Substitutions in a minibinder against 7,8-dihydroneopterin aldolase

Target, 7,8-dihydroneopterin aldolase from the Terrabacteria group: MQERDAIHLRGLKFHGYHGVMSEEKVLGQQFIVDVDLYRDLKKPGSSDQVADTINYAEVYQLIKTIVTGEPFHLLERLAEEIAGEILNGFSCEAIRVEVHKPQAPIPGIFEDASVEIWREK

Starting minibinder, 82 residues: GKKVSIYELFGGDDDTIKSETYKKLKELSKDNVPVEELRKIYKELVEEVKKMKEEEGGEESDEFINLSEFVNKLTRILLSLN

Folding the sequences together gives this model.
Amino acid sequence: MQERDAIHLRGLKFHGYHGVMSEEKVLGQQFIVDVDLYRDLKKPGSSDQVADTINYAEVYQLIKTIVTGEPFHLLERLAEEIAGEILNGFSCEAIRVEVHKPQAPIPGIFEDASVEIWREK
Amino acid sequence: GKKVSIYELFGGDDDTIKSETYKKLKELSKDNVPVEELRKIYKELVEEVKKMKEEEGGEESDEFINLSEFVNKLTRILLSLN
């Protein structure tokens, strides 16, 4: 695997109401978001200036706003919104977004369900 | 008459949940619980979660998060009994 510089935000937990089932729309559930933000990090690594990097606190707040905001039907749509907003709003060349729904109201024994997407500018 | 075991849903996180309905269910869970009674208690807990959501800062509280997670576990169990 080719090494690419990245900023990782992993395990971001929020309560949200995304889904098609009535139980999901009424109760909500935990969503867990992982993002990997790909860009060259040489400049911020040498300058030590916040202005030269992606402010991960601002990325966190954007993700929080999306996940806790207007609900979507599909995890794919939620992941797409997160990826698009980050690529549009930050100096990120590529992104991996994974959204987890560990409490999904599906009868059965399992620990997690998730969607993973990769997007580039 | 059908009964179900839910004892295993109660873990070491109950210190944050103040709901009297939750505490009553925890006590009942020491034995198998009639499914019809569980459905009634489930509906009460759903209403409590909805009420907590409407309180200032409610969705950020540990109690809301932990009770919601617990109620979602009950949802999955009740769906599996259909």

The site on the target comprised a helical stretch bearing Glu23, Val26 and Leu27, the nearby His15, Tyr17 and Gly28, and a proline-rich loop from Pro102 to Phe110. The binder faced it with its second and third helices. All structures and binding outcomes here were computed, and none came from an assay.

Each mutant was compared with its parent, the best design up to that point. Residues below belong to the binder unless marked as the target's.

The first mutant changed glutamate 69 to tyrosine and threonine 75 to alanine in helix 3, where the old residues lay against target Gln103 and Glu23, respectively. By the model, it was far less likely to bind. No reliable complex emerged, so the effects of the bulky ring and the shortened side chain could not be told apart.

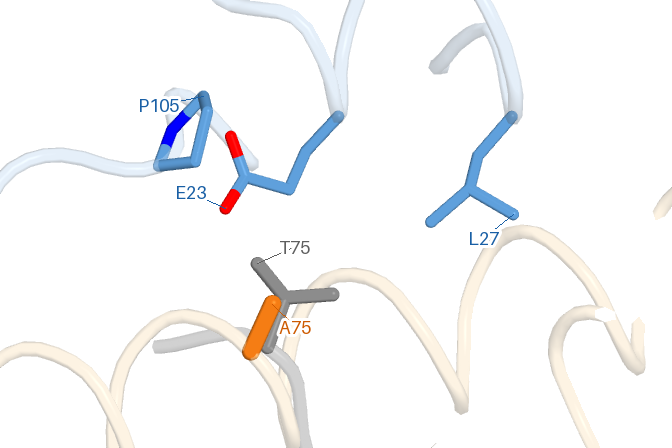
Threonine 75 to alanine near target Glu23, Leu27 and Pro105, with the old side chain gray, the new one orange and target residues blue. Only one of the repeated predictions is pictured each time, with dashes for its possible hydrogen bonds; only those that persist from model to model count as bonds in the text.

Next came valine 46 to isoleucine, lysine 53 to isoleucine, glutamate 60 to alanine and asparagine 72 to aspartate. Val46 had touched target Leu27, Lys53 had touched target Tyr17, and Asn72 had hydrogen-bonded to the target's Gln103 and Gly28 backbone. Predicted binding became far less likely, with no dependable placement. Aspartate lacks asparagine's hydrogen-bond donor, which may have contributed.

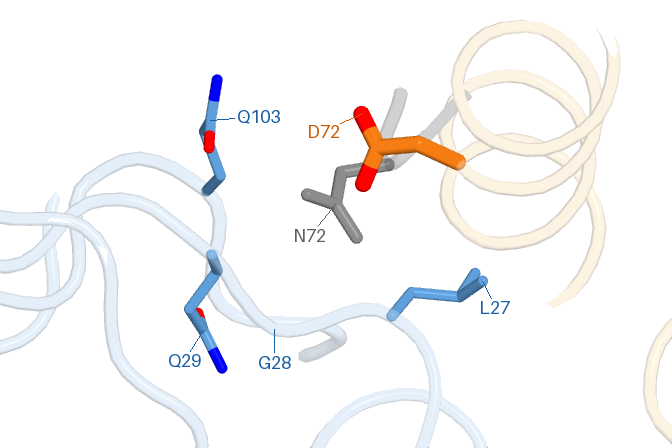
Asparagine 72 to aspartate near target Leu27, Gly28 and Gln103.

The third mutant combined tyrosine 42 to glycine, glutamate 60 to tyrosine, serine 68 to lysine and arginine 76 to methionine. Only Arg76 had been closely engaged, bonding to the target backbone at Pro102, Ala104 and Phe110. The model rated binding far less likely and settled on no clear arrangement. Methionine's inability to make those bonds was a plausible cause.

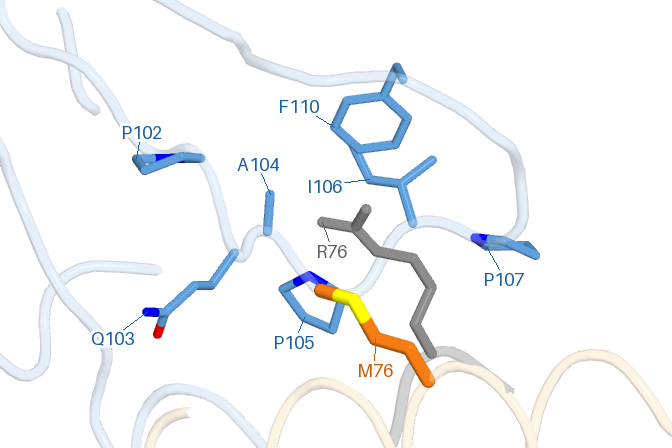
Arginine 76 to methionine, overlaid on the parent's pose beside target Pro102, Ala104 and Phe110.

Serine 5 to asparagine, aspartate 14 to serine, aspartate 31 to glycine and aspartate 62 to glutamate altered positions, mostly in loops, without lasting target contact. This mutant was about as likely to bind in the model and was not kept. The new residues also stayed clear of the target, although Asn72 lost its packing against target Gln103.

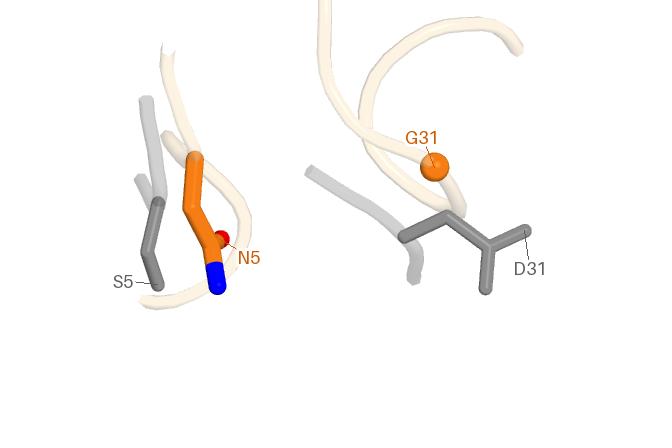
Serine 5 to asparagine and aspartate 31 to glycine, with no target residue nearby.

The fifth mutant carried glutamate 48 to aspartate, isoleucine 65 to leucine, glutamate 69 to aspartate and valine 71 to threonine. Glu69 had rested on target Gln103 and Val71 on target Leu27, while the others were unengaged. It was more likely to bind, by the model, and became the parent. Leu65 reached target His15, Thr71 kept the contact with target Leu27, and Asp69 replaced Asn72 in hydrogen bonding to target Gln103. Helix 3 may have fitted more closely, though no substitution was isolated.

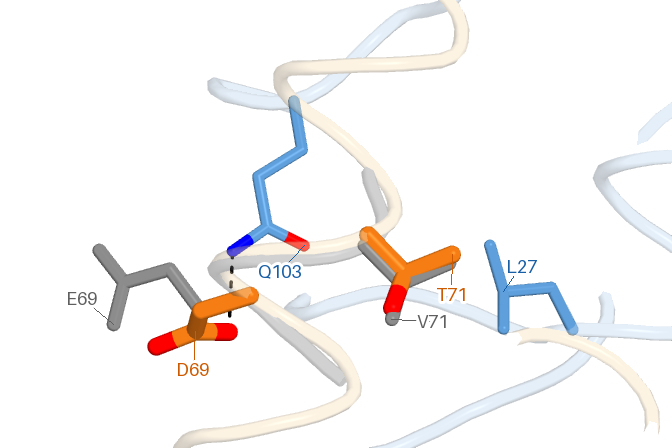
Glutamate 69 to aspartate and valine 71 to threonine, with target Leu27 and Gln103.

Aspartate 31 to glycine, asparagine 32 to aspartate and glutamate 55 to aspartate, all off the interface, accompanied threonine 75 to methionine, at a position touching target Glu23. The computed likelihood of binding fell. Met75 retained that contact and added target Pro105, so the contacts did not explain the decline.

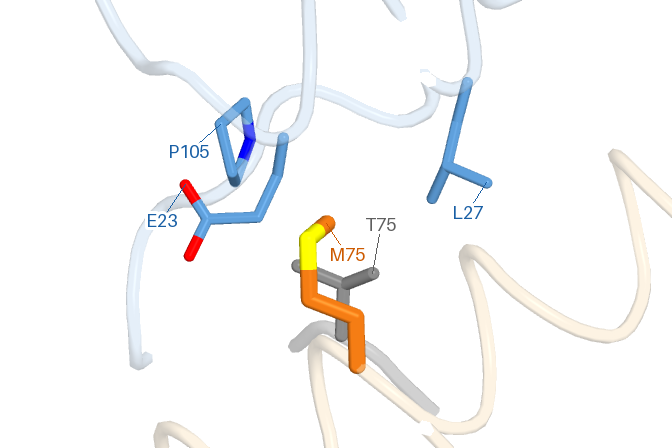
Threonine 75 to methionine near target Glu23, Leu27 and Pro105.

The seventh mutant changed tyrosine 42 to arginine in helix 2 and phenylalanine 64 to glutamine in helix 3. Tyr42 had grazed target Glu23 and Leu27, and Phe64 had lain against target His15. The model judged it more likely to bind, making it the new parent. Arg42 formed a salt bridge with target Glu23, and Gln64 hydrogen-bonded to target Tyr17, which Lys53 and Glu59 released. Either new polar pairing could have helped.

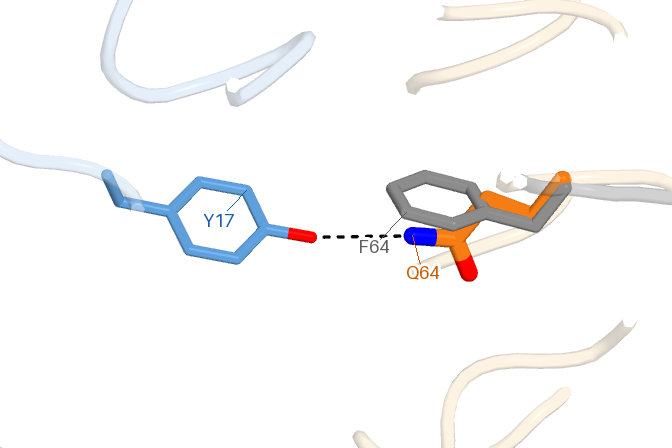
Phenylalanine 64 to glutamine beside target Tyr17, with the old binder overlaid on the new pose.

Lysine 50 to isoleucine and lysine 53 to arginine followed in helix 2. Lys50 had brushed target Val26, and Lys53 had bonded to the target backbone at Lys25 and Val26. Binding was predicted to be far less likely. Ile50 nevertheless packed against target Val26, and Arg53 kept the backbone bonds while reaching target Tyr17. Arg76 shifted its bonds along the target loop, but no clear cause was evident.

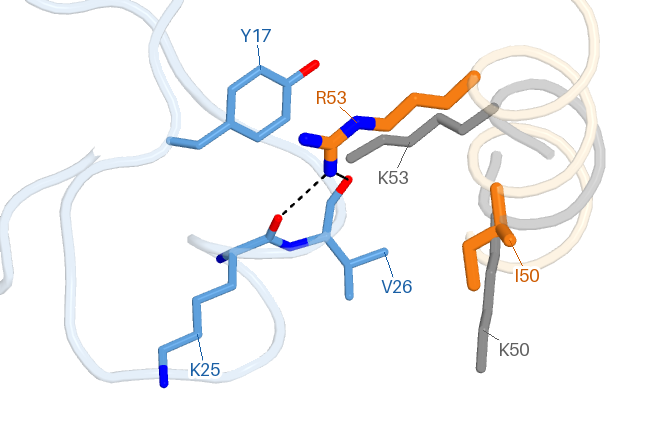
Lysine 53 to arginine and lysine 50 to isoleucine, with target Tyr17, Lys25 and Val26.

The ninth mutant paired valine 46 to phenylalanine with arginine 76 to methionine. Val46 had contacted target Glu23 and Leu27, and in this parent Arg76 had bonded to the target backbone at Ile106 and Gly108. Its modelled chance of binding dropped sharply. Phe46 covered more of the target helix, while Met76 packed against the loop without hydrogen bonds, suggesting that added packing could not replace them.

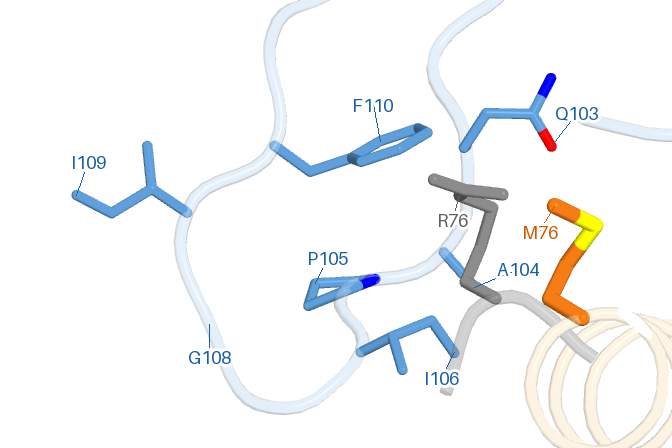
Arginine 76 to methionine near target Gln103, Ile106, Gly108 and Phe110.

Valine 4 to isoleucine and valine 33 to glycine, both away from the target, were combined with arginine 42 to valine and leucine 79 to lysine. Arg42 had paired with target Glu23, and Leu79 had sat on target Pro105 and Pro107. The model found this mutant far less likely to bind and could not place it reliably. Losing the salt bridge or putting a charge against nonpolar proline rings may have been responsible.

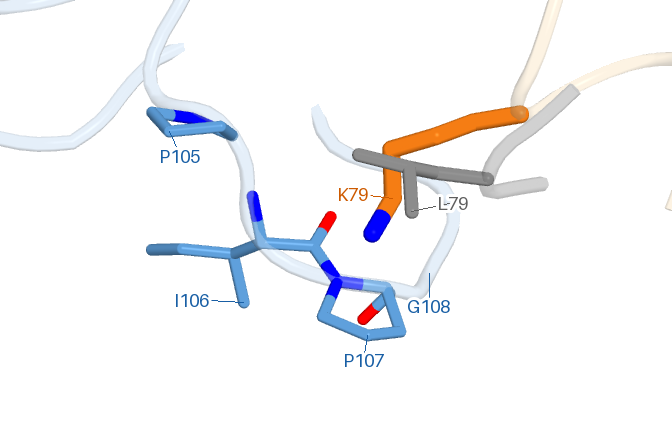
Leucine 79 to lysine, overlaid on the parent's pose beside target Pro105 through Gly108.

The eleventh mutant changed tyrosine 7 to lysine, in a loop off the interface, and serine 80 to alanine, at a position skimming target Gly108 and Ile109. It was predicted to be more likely to bind and was carried forward. Contacts were essentially unchanged and offered no explanation, although alanine's helical preference might have steadied the end of helix 3.

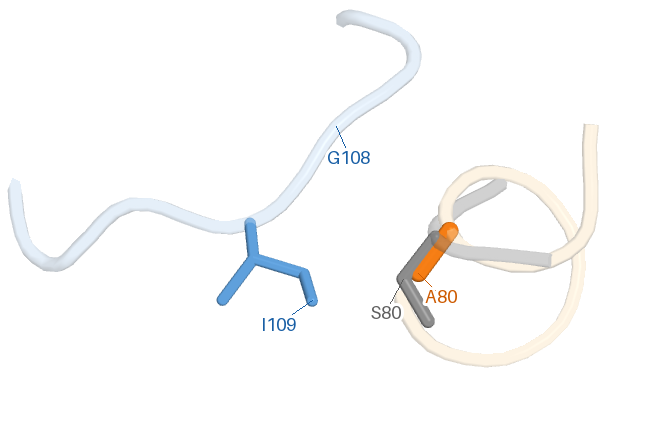
Serine 80 to alanine near target Gly108 and Ile109.

Tyrosine 22 to phenylalanine, at a noncontacting position in helix 1, was tried with glutamine 64 to phenylalanine. Gln64 had hydrogen-bonded to target Tyr17. By the model, binding was far less likely. Phe64 returned to target His15, but Arg42 lost its salt bridge and Val46 left target Glu23 and Leu27, suggesting that helix 2 had been unseated.

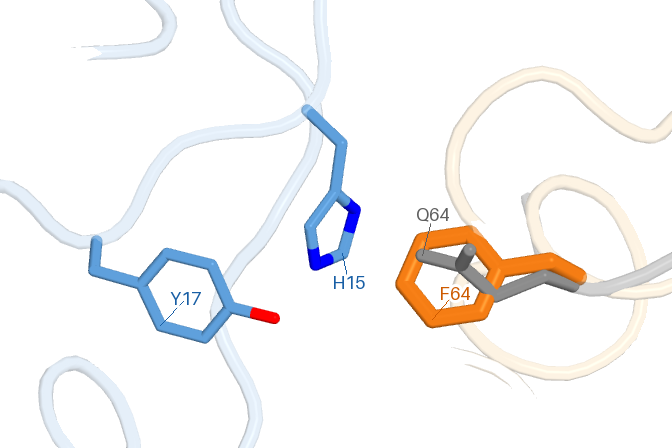
Glutamine 64 to phenylalanine near target His15 and Tyr17, with the old binder overlaid on the new pose.

The thirteenth mutant carried glutamate 60 to lysine, threonine 71 to asparagine, lysine 73 to phenylalanine and arginine 76 to lysine. In that order, the old residues had met the target's Tyr17, Leu27, Gln103 (marginally) and loop backbone. It came out far less likely to bind, with no trustworthy modelled complex. One possible reason was that Lys76 kept the charge but lacked arginine's broad array of hydrogen-bond donors.

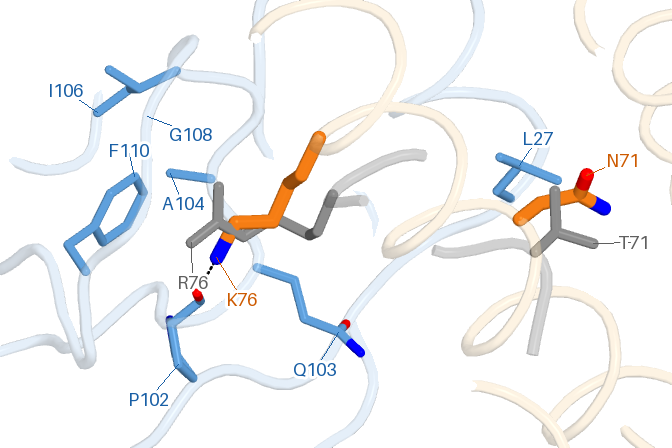
Arginine 76 to lysine and threonine 71 to asparagine, with target Leu27, Gln103, Ile106, Gly108 and Phe110.

Arginine 42 to phenylalanine, serine 61 to threonine, glutamine 64 to phenylalanine and threonine 75 to methionine came next. Arg42 had paired with target Glu23 and Gln64 with target Tyr17, while the others had no stable contact in this parent. The model considered this mutant more likely to bind, and it became the parent. Phe42 and Met75 both packed against target Glu23, Phe64 met target His15, and Lys53 hydrogen-bonded to target Tyr17. Phe64 and Met75 had each appeared in a poorer mutant, so their value probably depended on the accompanying residues.

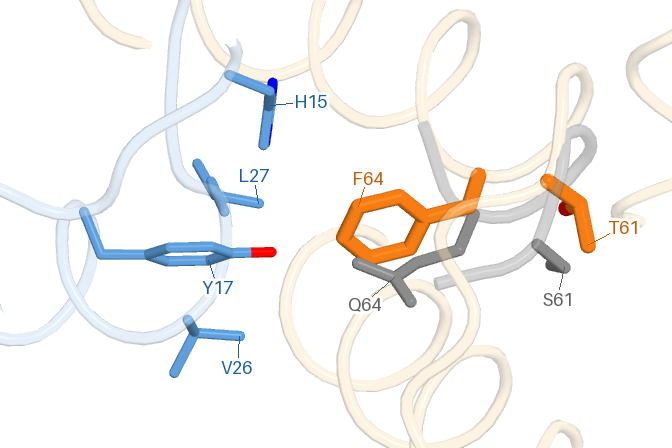
Glutamine 64 to phenylalanine and serine 61 to threonine, with target His15, Tyr17, Val26 and Leu27.

The fifteenth mutant changed phenylalanine 42 to methionine, glutamate 60 to methionine, serine 68 to asparagine and aspartate 69 to glutamate. Phe42 had touched target Glu23, and the others had hydrogen-bonded to the target's Tyr17, Leu27 backbone and Gln103, respectively. Binding became much less likely in the model. Asn68 added a backbone bond to target Gly28, but Met42 disengaged, and Met60 and Glu69 lacked the earlier hydrogen bonds. These losses probably outweighed the gain.

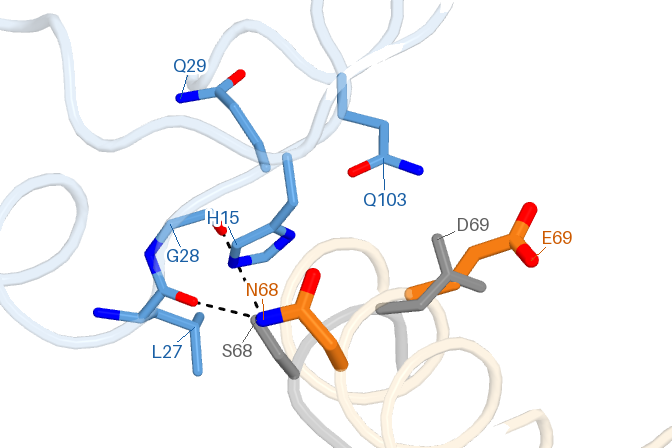
Serine 68 to asparagine and aspartate 69 to glutamate, with target Leu27, Gly28 and Gln103.

Glutamate 36 to lysine, off the interface, joined phenylalanine 42 to valine, valine 49 to isoleucine and serine 68 to valine. Phe42 had contacted target Glu23, and Val49 and Ser68 target Leu27. The predicted likelihood of binding fell steeply. Ile49 kept its contact, but Val42 seemed too short to reach the target, and Val68, lacking a hydroxyl, traded a backbone bond for contact with target His15.

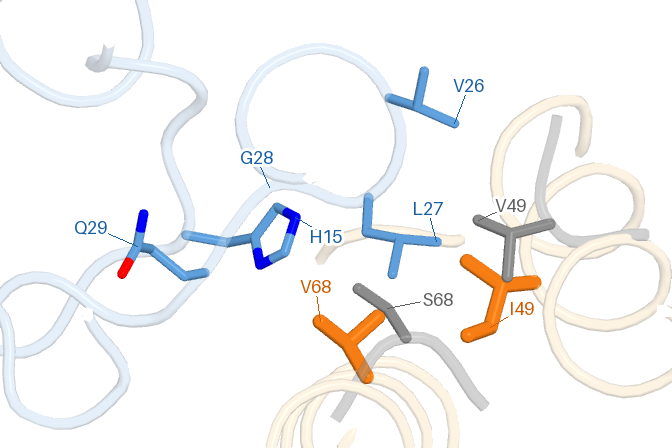
Serine 68 to valine and valine 49 to isoleucine, with target His15, Val26 and Leu27.

The seventeenth mutant combined phenylalanine 64 to isoleucine, aspartate 69 to arginine, arginine 76 to glutamate and alanine 80 to isoleucine. The first three had engaged the target's His15, Gln103 and loop backbone, respectively, while Ala80 had only skirted that loop. It was less likely to bind, by the model. Ile64 and Arg69 lost steady contact, and Glu76 bonded to target Gln103 instead of the backbone, presumably because a carboxylate cannot donate hydrogen bonds to carbonyls.

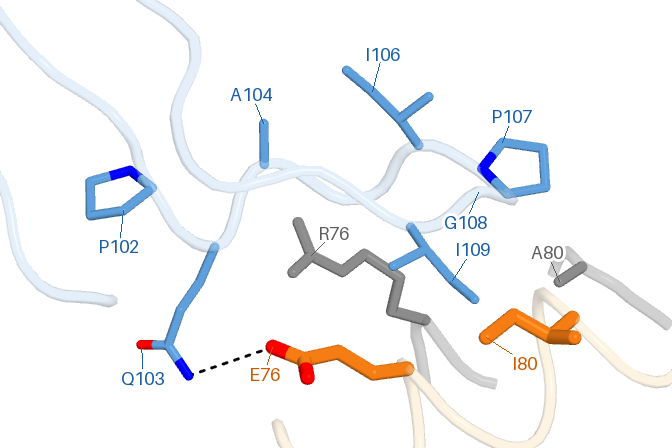
Arginine 76 to glutamate and alanine 80 to isoleucine, with target Pro102, Gln103, Ala104, Gly108 and Ile109.

The fourteenth mutant was the best overall and, by the model, far more likely to bind than the starting design. It differed from the start by Lys7, Phe42, Asp48, Thr61, Leu65, Asp69, Thr71, Met75 and Ala80.

Final design: GKKVSIKELFGGDDDTIKSETYKKLKELSKDNVPVEELRKIFKELVEDVKKMKEEEGGEETDEFLNLSDFTNKLMRILLALN

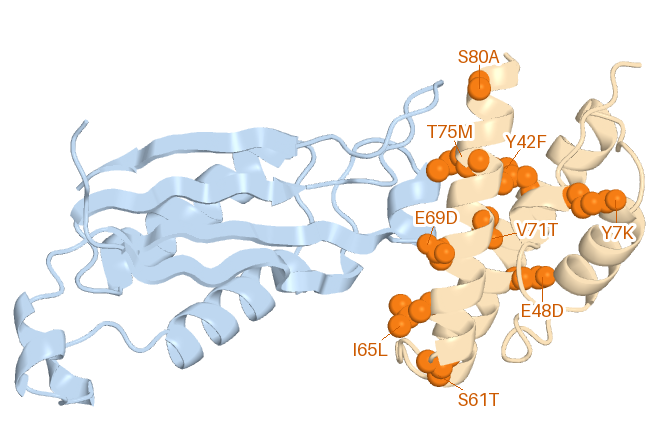
The final complex, with the target pale blue, the binder pale orange and side chains that differ from the start as orange spheres.

At the target loop, the predictions favored arginine at binder position 76 to bond with the backbone, nonpolar leucine at 79 against the prolines, and a short aspartate at 69 for target Gln103. Around target Val26, Leu27 and Gly28, they favored compact side chains at 46, 49 and 71, lysine at 50, and small hydrogen-bonding residues at 68 and 72, namely serine and asparagine. Target Glu23 was best met by packing from Phe42 and Met75, with an Arg42 salt bridge as an alternative. Hydrophobic Phe64 and Leu65 suited target His15, and polar Lys53 and Glu60 suited target Tyr17.

The predictions disfavored every mutant that replaced Arg76, shrank position 42 to glycine or valine, replaced Ser68, or put a charge at 72 or 79, and extra contacts alone did not reliably help. Because substitutions always came in groups, these preferences for individual positions remained inferences.